Mutating a minibinder against ferredoxin–NADP reductase

Our target is ferredoxin–NADP reductase from Actinomycetes.

Target sequence: MATESFVLKVTEVIEETADARSVVFEVPSELQETFAYTPGQFLTVAVPSDQTGLAARCYSLSSSPHSGRHQITVKRTVDGYASNWICDNLKAGDTLRLLPPSGIFTPKDVDADFLLFGGGSGITPVISIARTALEKGTGKVVLFYANRDQDSVIFARELTELSAEYAERFTVVHWLESVQGLPSEAGLQLFASYFTTYTAFCCGPAPFMKAVSTALRNLEFPRERRHQEKFVSLGGNPFGDVEEVLAAQATLAEADDADDEGEAEEPAFAGPVALEVELDGQQYAFDDWKGEEVLLEFLEKKGVQAPFSCREGNCSSCACVVLEGDLAMKHNDVLDKDDLADGIRLTCQGLPLTDTLKISYNG

Starting binder sequence: MARAVASLEVELPGSADDFLEAIAEAKAELRKKGADKFFVLFNPFKGDPPELRFYAADDSDDPSDAQDDLEEAYEEFRR

Co-folded model of the target and the binder:
């Protein structure tokens, strides 16, 4: 079952840098609960497309949940249709179709000490986490923020003001590629070595996230204290019901080339599977998964509101940790060797390899 | 950004408290001199203790001065 979508009005479009815009949505009173969010979550946005009817993209909420704002911040990507369309065309008074807030890249303990890594537009979930931790928590917040140059630093003024306001708790340390080159794994490891008891959140370009992930693993951060999220393009249409998806997909194949391989593999195991799931502190158990559909689709049929976005193995929104058993993935363009070694799997692509499976979305 | 107004070497190995206290002390000194907004860079020099550089952020900064300082810092990092 697809998640219900909603049409919201844009109230502001703010130029953050030459290449980045913040977009603020009006959430009517009747939708306030539906659009309630925790820091680090994202909105999925339907961008109009002449070729496909729409192009779906995830953008992290860059506002604090307690601010009363629903703000995303979009940075142009080279040859990116949706990001350039938003930056070029969207204005106050326009409407967009959205899915409600989603994602598991969010703190469990607001009172923790946080070690945040933001690269470029990866600042968007990170600043939401930082503001929430400062406003509602008691711990220290340390941000390592990597950008190409000084002029590309999204939220530079806001971060300076936050640092002055929370001088005893909030520290921002910058890295500028124009001066210092790309942040090296060794340099990131050295920086992180001061904060080995902190809870880490990382978002940014793939090379940055890989370097941070390797550094944190070398420093022996436990899995429950290291979190990451990539921004990737969506290959499918998460909006509407099956009939709307099929109509949109008839035109998508020519516009979106993110998954050339398609589905070629048979199920790795023909059930039944004894499945246990932990999601948002709740436990589910099933014994009738046949393994003929991917795990995400099975969970949806059982009424579990499992997280997803792309359904194609191109993002990490559906990621879970496998605690017992294993999953094969039909397609995976987002998880690296270290993620797989940590037991991370994409449920939107997952077929069972074992007759017993235990997964957790909470780590 | 204006040119660097403070630099300090950060002890290695060190704790989070030592790291953050060093920054807080540098910030306090800068505030006594009238600077309360700054931009901090982390420089892990090869073979040396890491360095933090503080740049004051105010409305009167000359952009040509900031560019020159950044170019000089880049030359220092090329090694």
């Amino acid at each position: 079952m697809a998640t219900e979508s909603f049409v919201l009005k844009v109230t502001e479009v703010i130029e953050e840098t030459a290449d980045a815009r913040s977009v603020v949505f009006e959430v009517p009173s009747e939708l306030q609960e539906t659009f309630a969010y925790t820091p680090g979550q994202f909105l999925t946005v339907a961008v109009p497309s002449d070729q496909t009817g729409l192009a779906a993209r995830c953008y992290s909420l860059s506002s604090s949940p307690h601010s009363g704002r629903h703000q995303i911040t979009v940075k142009r990507t080279v040859d990116g249709y949706a990001s350039n369309w938003i930056c070029d065309n969207l204005k106050a008074g326009d409407t967009l179709r959205l899915l409600p807030p989603s994602g598991i890249f969010t703190p469990k303990d607001v009172d923790a000490d946080f070690l945040l890594f933001g690269g470029g537009s990866g600042i968007t979930p990170v600043i939401s986490i930082a503001r929430t931790a400062l406003e509602k928590g008691t711990g220290k917040v340390v941000l390592f923020y990597a950008n190409r140059d000084q002029d590309s630093v999204i939220f530079a003024r806001e971060l300076t003001e936050l640092s002055a306001e929370y001088a005893e708790r909030f520290t921002v340390v910058h890295w500028l590629e124009s001066v210092q080159g790309l942040p090296s794994e060794a340099g990131l490891q050295l920086f992180a070595s001061y904060f080995t008891t902190y809870t880490a959140f990382c978002c940014g370009p793939a090379p940055f996230m890989k370097a941070v992930s390797t550094a944190l693993r070398n420093l022996e951060f436990p899995r429950e204290r290291r979190h990451q999220e990539k921004f990737v393009s969506l290959g499918g249409n998460p909006f509407g019901d099956v009939e709307e998806v099929l109509a949109a997909q008839a035109t998508l194949a020519e516009a979106d080339d993110a998954d050339d391989e398609g589905e070629a593999e048979e199920p790795a195991f023909a059930g039944p599977v004894a499945l246990e799931v932990e999601l948002d502190g709740q436990q589910y158990a099933f014994d009738d998964w046949k393994g003929e559909e991917v795990l995400l689709e099975f969970l949806e049929k059982k009424g579990v509101q499992a997280p997803f976005s792309c359904r194609e193995g191109n993002c990490s929104s559906c990621a879970c940790v496998v605690l017992e058993g294993d999953l094969a993935m039909k397609h995976n363009d987002v998880l690296d060797k270290d993620d797989l070694a940590d037991g991370i799997r994409l449920t939107c692509q997952g077929l069972p390899l074992t007759d017993t499976l235990k997964i957790s979305y909470n780590g | 950004m204006a040119r660097a107004v403070a630099s300090l070497e950060v002890e290695l190995p060190g704790s989070a408290d030592d790291f953050l206290e060093a920054i807080a002390e540098a910030k306090a000194e800068l505030r006594k001199k009238g600077a309360d907004k700054f931009f901090v860079l982390f420089n892990p020099f090869k073979g040396d203790p890491p360095e933090l550089r503080f740049y004051a952020a105010d409305d009167s900064d000359d952009p040509s001065d900031a560019q020159d300082d950044l170019e000089e810092a880049y030359e220092e990092f090329r090694r």

Every structure and every effect on binding here is a computed prediction, not a measurement.

We begin with three mutations in the binder: methionine 1 to glutamine, leucine 20 to threonine and phenylalanine 42 to leucine. Met1 grazes the target's Gln150, and Leu20 rests against its Val142, Thr171 and Phe195. Phe42 contacts target Val173, Leu190 and Phe191, and its backbone hydrogen-bonds to His174 and Gln180. This variant is predicted to be strongly deleterious. No reliable binding pose emerges. Shrinking two hydrophobic side chains probably undermines the interface, though we cannot single out either.

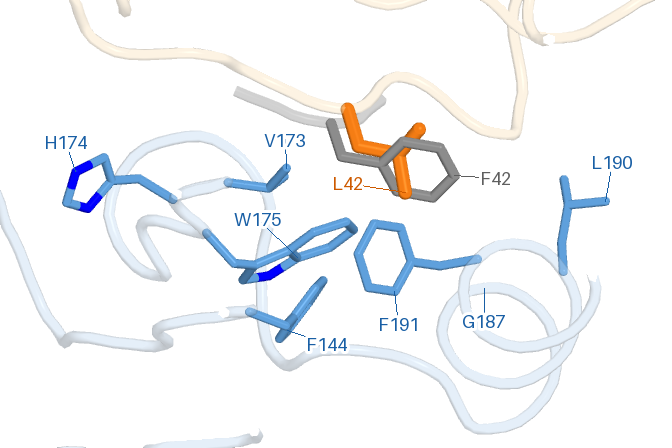
Phenylalanine 42 to leucine near target Val173, Leu190 and Phe191, with the old side chain gray, the new one orange and target residues blue. Only one of the repeated predictions is pictured each time, with dashes for its possible hydrogen bonds; the discussion ignores those that don't recur across predictions.

Back on the starting design, we change leucine 52, a strand residue that brushes the target's Val173, to phenylalanine. The predicted effect is neutral. The ring reaches target Val173, Phe191 and Tyr194, but the binder's Phe19 loses Phe191 and its Glu11 loses a hydrogen bond to Tyr194. Gains and losses seem to cancel, and we keep leucine.

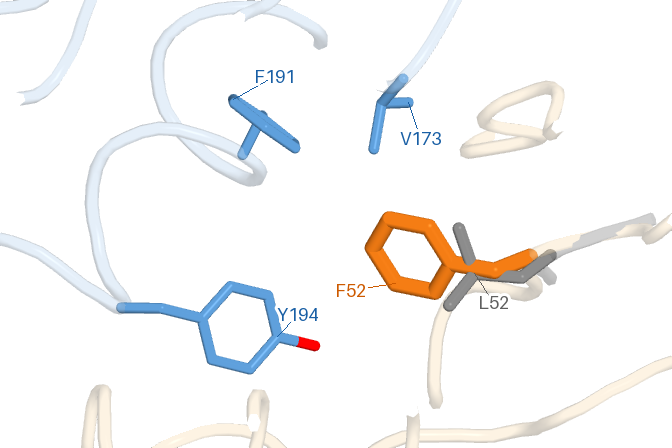
Leucine 52 to phenylalanine, with target Val173, Phe191 and Tyr194.

Next comes tyrosine 74 to methionine, in the binder's second helix, where the ring lies against target Val179. Predicted binding is essentially unchanged. Methionine covers Val179 and also reaches Gln180, suggesting that this contact needs no ring. Tyrosine stays.

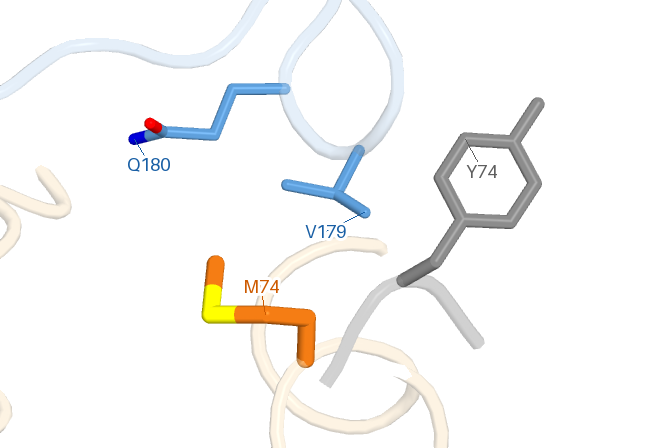
Tyrosine 74 to methionine beside target Val179 and Gln180, with the old binder overlaid on the new pose.

What about methionine 1 to valine, at the binder terminus that skims target Gln150? This is predicted to be neutral and is set aside. Valine makes no lasting contact, so the original touch probably contributes little.

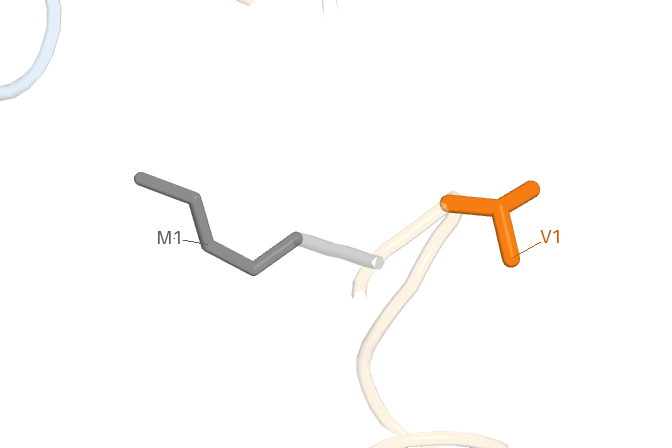
Methionine 1 to valine, with the old binder overlaid on the new pose and no target residue close enough to draw.

Now take leucine 12 to valine, in a binder loop that leans on the target's helical residues Leu190 and Tyr194. The variant is predicted to bind more tightly and becomes the best design so far. Valine keeps Leu190 but gives up Tyr194, and the binder shifts. A shorter side chain may let the loop settle more comfortably, although the contacts alone do not explain the gain.

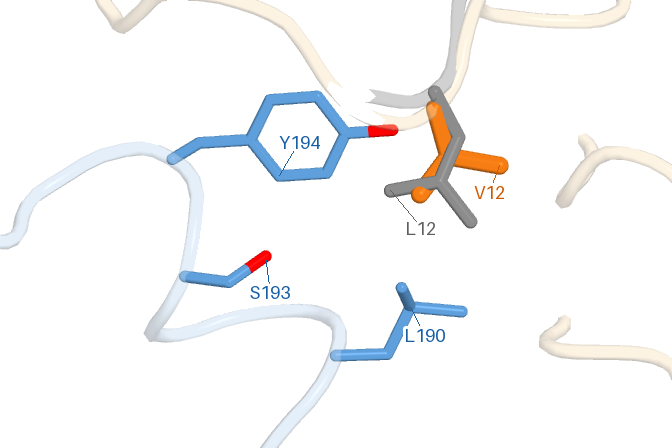
Leucine 12 to valine, with target Leu190, Ser193 and Tyr194.

With Val12 in place, we try proline 13 to aspartate, phenylalanine 39 to tryptophan and asparagine 43 to glutamate. The binder's Pro13 has no stable partner, while its Phe39 touches target Gln150, Ala156 and His174, and its Asn43 hydrogen-bonds to Gln180. Together they are predicted to be neutral, and none is kept. Tryptophan extends to target Val153 and Leu176, glutamate preserves the bond to Gln180, and aspartate stays out of contact. Binder Val12 loses the target's Leu190, perhaps offsetting the additions.

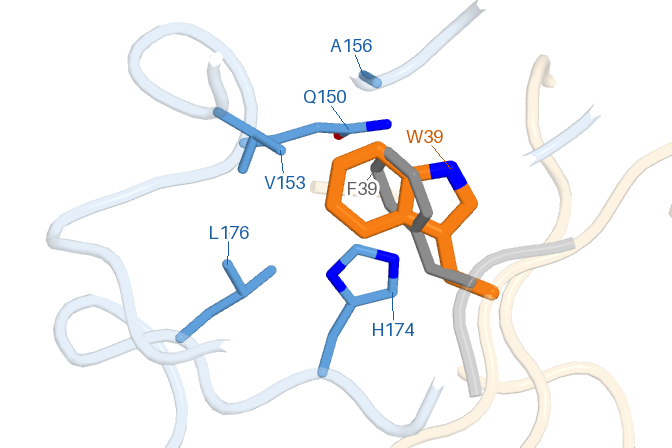
Phenylalanine 39 to tryptophan, with target Gln150, Val153, Ala156, His174 and Leu176.

Another variant combines methionine 1 to arginine, valine 10 to aspartate and serine 15 to asparagine. In the best design so far, Met1 lightly touches target Gln150, and loop residues Val10 and Ser15 graze target Tyr194. The combination is predicted to weaken binding greatly, so we discard it. Arg1 and Asp10 find no steady partners, and Asn15 still only grazes Tyr194. The binder moves, and its Glu11 loses the backbone hydrogen bond to that tyrosine. A charge at position 10 may unsettle the loop, but that mutation is not tested alone.

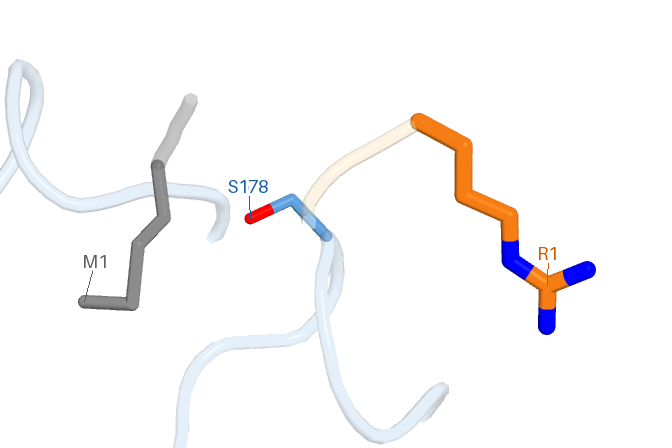
Methionine 1 to arginine near target Ser178, with the old binder overlaid on the new pose.

Consider valine 40 to alanine, in the binder's second strand, where the backbone pairs with the target's strand at His174. The mutation is predicted to be deleterious, and valine stays. The pairing survives, but binder Asn43 loses its hydrogen bond to target Gln180. Valine favors strand geometry more than alanine does, so it may help hold this edge in shape.

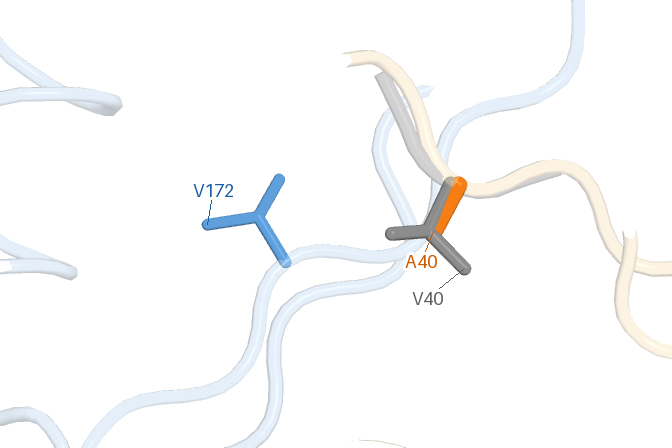
Valine 40 to alanine, with target Val172.

We turn to glutamate 11 to aspartate, serine 15 to valine and phenylalanine 19 to histidine. The binder's Glu11 hydrogen-bonds through its backbone to target Tyr194, which Ser15 also brushes. Phe19, on the first helix, nestles among target Phe191, Tyr194 and Phe195. Binding is predicted to be far weaker, and the variant is dropped. It yields no dependable pose. A smaller, polar ring plausibly suits that aromatic cluster poorly, though the loop mutations may share the blame.

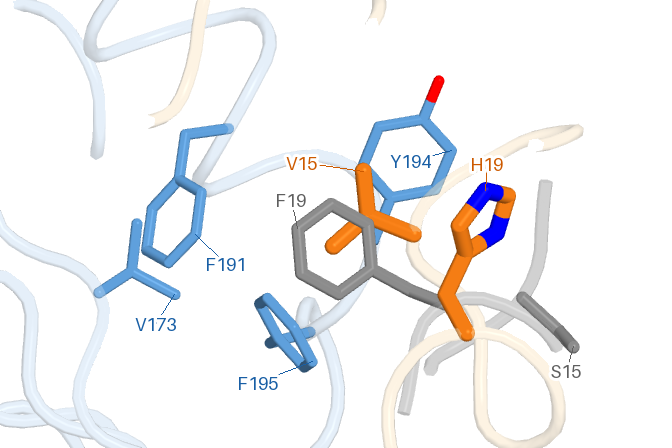
Phenylalanine 19 to histidine and serine 15 to valine, with target Val173, Phe191, Tyr194 and Phe195.

Then comes alanine 24 to arginine, at a position on the binder's first helix with no regular target contact. The prediction is neutral, so we retain alanine. Arginine forms a salt bridge with target Glu168, but such a pair may earn little when water competes for both charges.

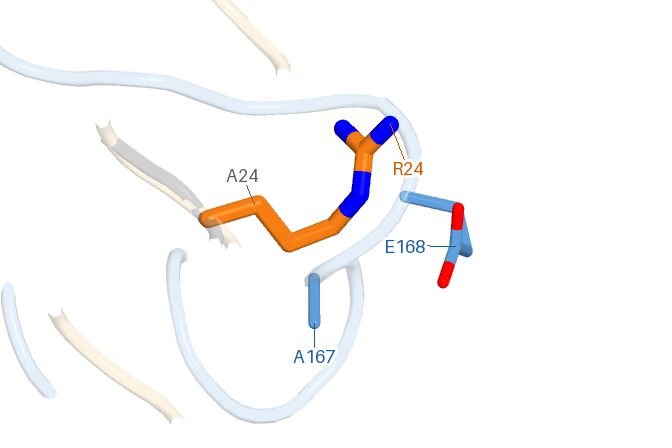
Alanine 24 to arginine near target Ala167 and Glu168, with the old binder overlaid on the new pose.

Here is phenylalanine 39 to tryptophan by itself, replacing the binder ring that meets target Gln150, Ala156 and His174. It is predicted to make no real difference and is not adopted. Tryptophan again adds target Val153 and Leu176, so phenylalanine apparently supplies enough bulk already.

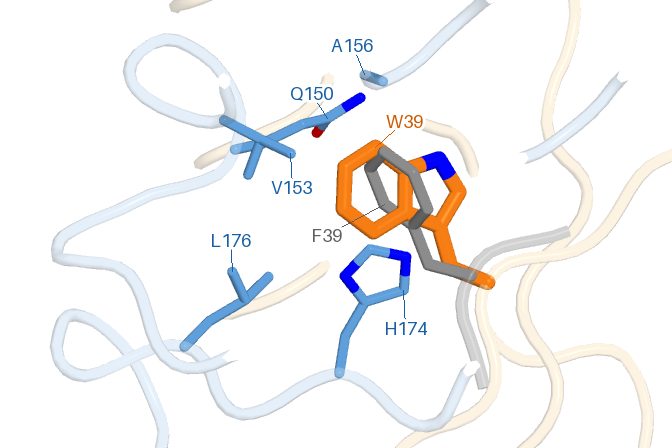
Phenylalanine 39 to tryptophan alone, with target Gln150, Val153, Ala156, His174 and Leu176.

The following variant changes phenylalanine 19 to leucine, phenylalanine 39 to alanine and proline 44 to methionine. The binder's Phe19 sits among target Phe191, Tyr194 and Phe195, its Phe39 against Gln150, Ala156 and His174, and its Pro44 against Trp175 and Gly187. This set is predicted to be severely deleterious and is left behind. The pose shifts, Leu19 loses target Phe191, Ala39 loses steady contact altogether, and Met44 trades Trp175 for Leu190. Removing two aromatic rings and a rigid proline probably costs both packing and shape, in shares we cannot separate.

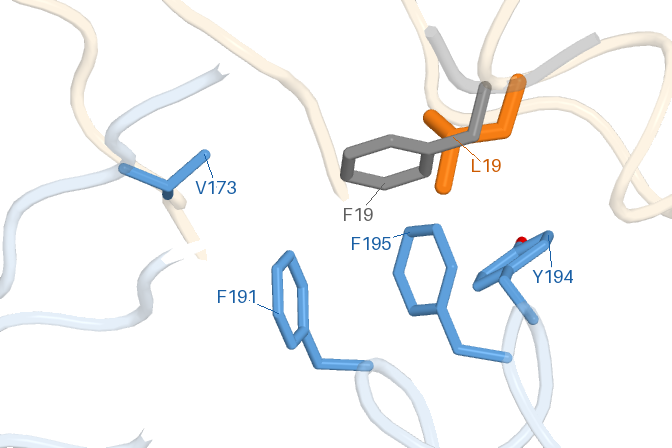
Phenylalanine 19 to leucine, with target Val173, Phe191, Tyr194 and Phe195.

Now we mutate tyrosine 55 to leucine in the binder's third strand, where the tyrosine only just reaches target Val179. The variant is predicted to bind more weakly, so tyrosine remains. Leucine has no lasting target contact, the binder shifts, and its Asn43 loses the bond to target Gln180. The tyrosine may matter by bracing the binder's own structure.

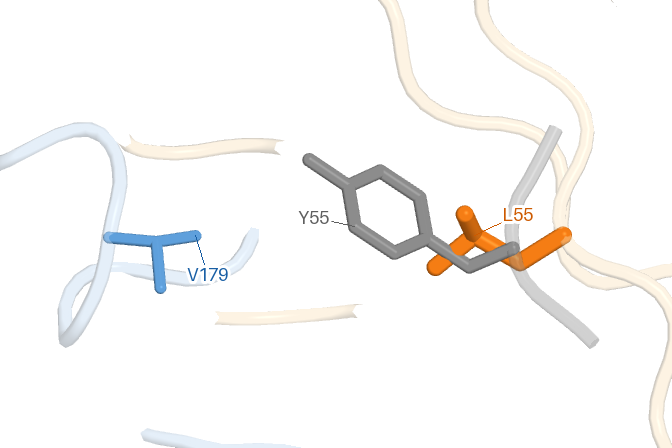
Tyrosine 55 to leucine, with target Val179.

We also try leucine 20 to isoleucine, leucine 41 to valine and alanine 73 to isoleucine. The binder's Leu20 contacts target Val142, Thr171 and Phe195, its Leu41 contacts His174 and Gln180, and its Ala73 has no steady partner. These mutations are predicted to strengthen binding, and all are carried forward. Ile20 now lies against target Lys140, Val41 only skims its former partners, and Ile73 stays off the target. The binder repositions, and its Val10 gains packing and a backbone hydrogen bond with target Tyr194. A better overall fit seems likely, but no single mutation can take the credit.

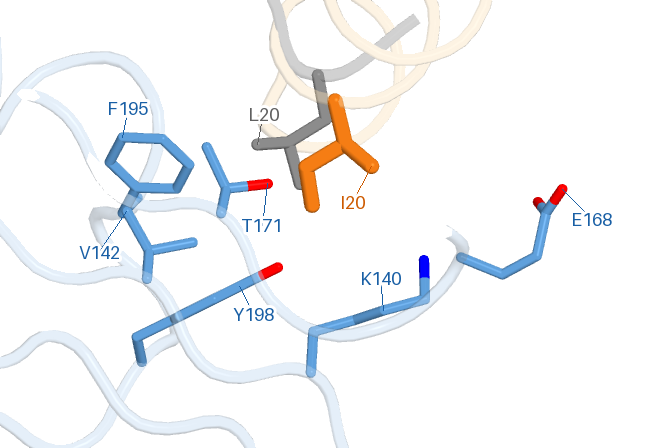
Leucine 20 to isoleucine, with target Lys140, Val142, Glu168, Thr171, Phe195 and Tyr198.

That variant is the best overall, with a confidently modelled interface and tighter predicted binding than the start. It carries Val12, Ile20, Val41 and Ile73.

Final binder sequence: MARAVASLEVEVPGSADDFIEAIAEAKAELRKKGADKFFVVFNPFKGDPPELRFYAADDSDDPSDAQDDLEEIYEEFRR

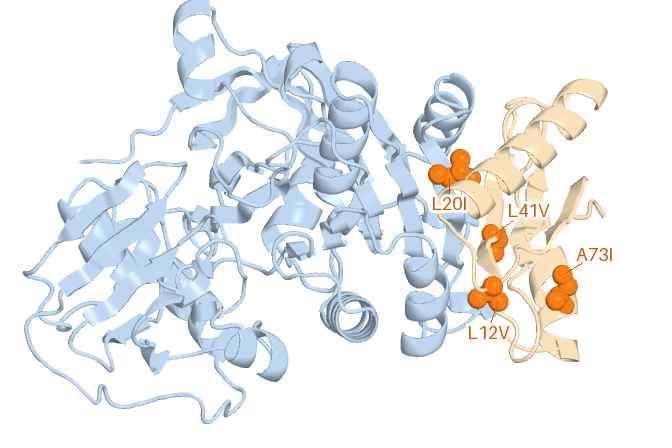
The whole final complex, with the target pale blue, the binder pale orange and side chains that differ from the start as orange spheres.

So what does this target want? The predictions favor a binder strand that pairs with target His174 through the backbones of positions 40 and 42, with a strand-forming residue such as valine at 40. They favor keeping phenylalanine at binder positions 19 and 42, against the hydrophobic surface around target Val173 and Phe191, and proline at 44 against Trp175, although these were only replaced in combinations. Binder position 39 accepts either phenylalanine or tryptophan.

Around target Tyr194, the predictions favor backbone hydrogen bonds from binder positions 10, 11 and 16, with compact valine at 12. Around target Val179 and Gln180, they favor a hydrogen-bonding side chain at binder position 43, tyrosine at 55, and tyrosine or methionine at 74. Ile20, Val41 and Ile73 are supported as a set.

The predictions argue against combinations that shrink the central aromatic residues or make hydrophobic contact positions polar, and against trimming residues that may support the binder's strands. Extra bulk or an added salt bridge brings no predicted gain here, while both improvements come from modest hydrophobic substitutions accompanied by a shift in how the binder sits.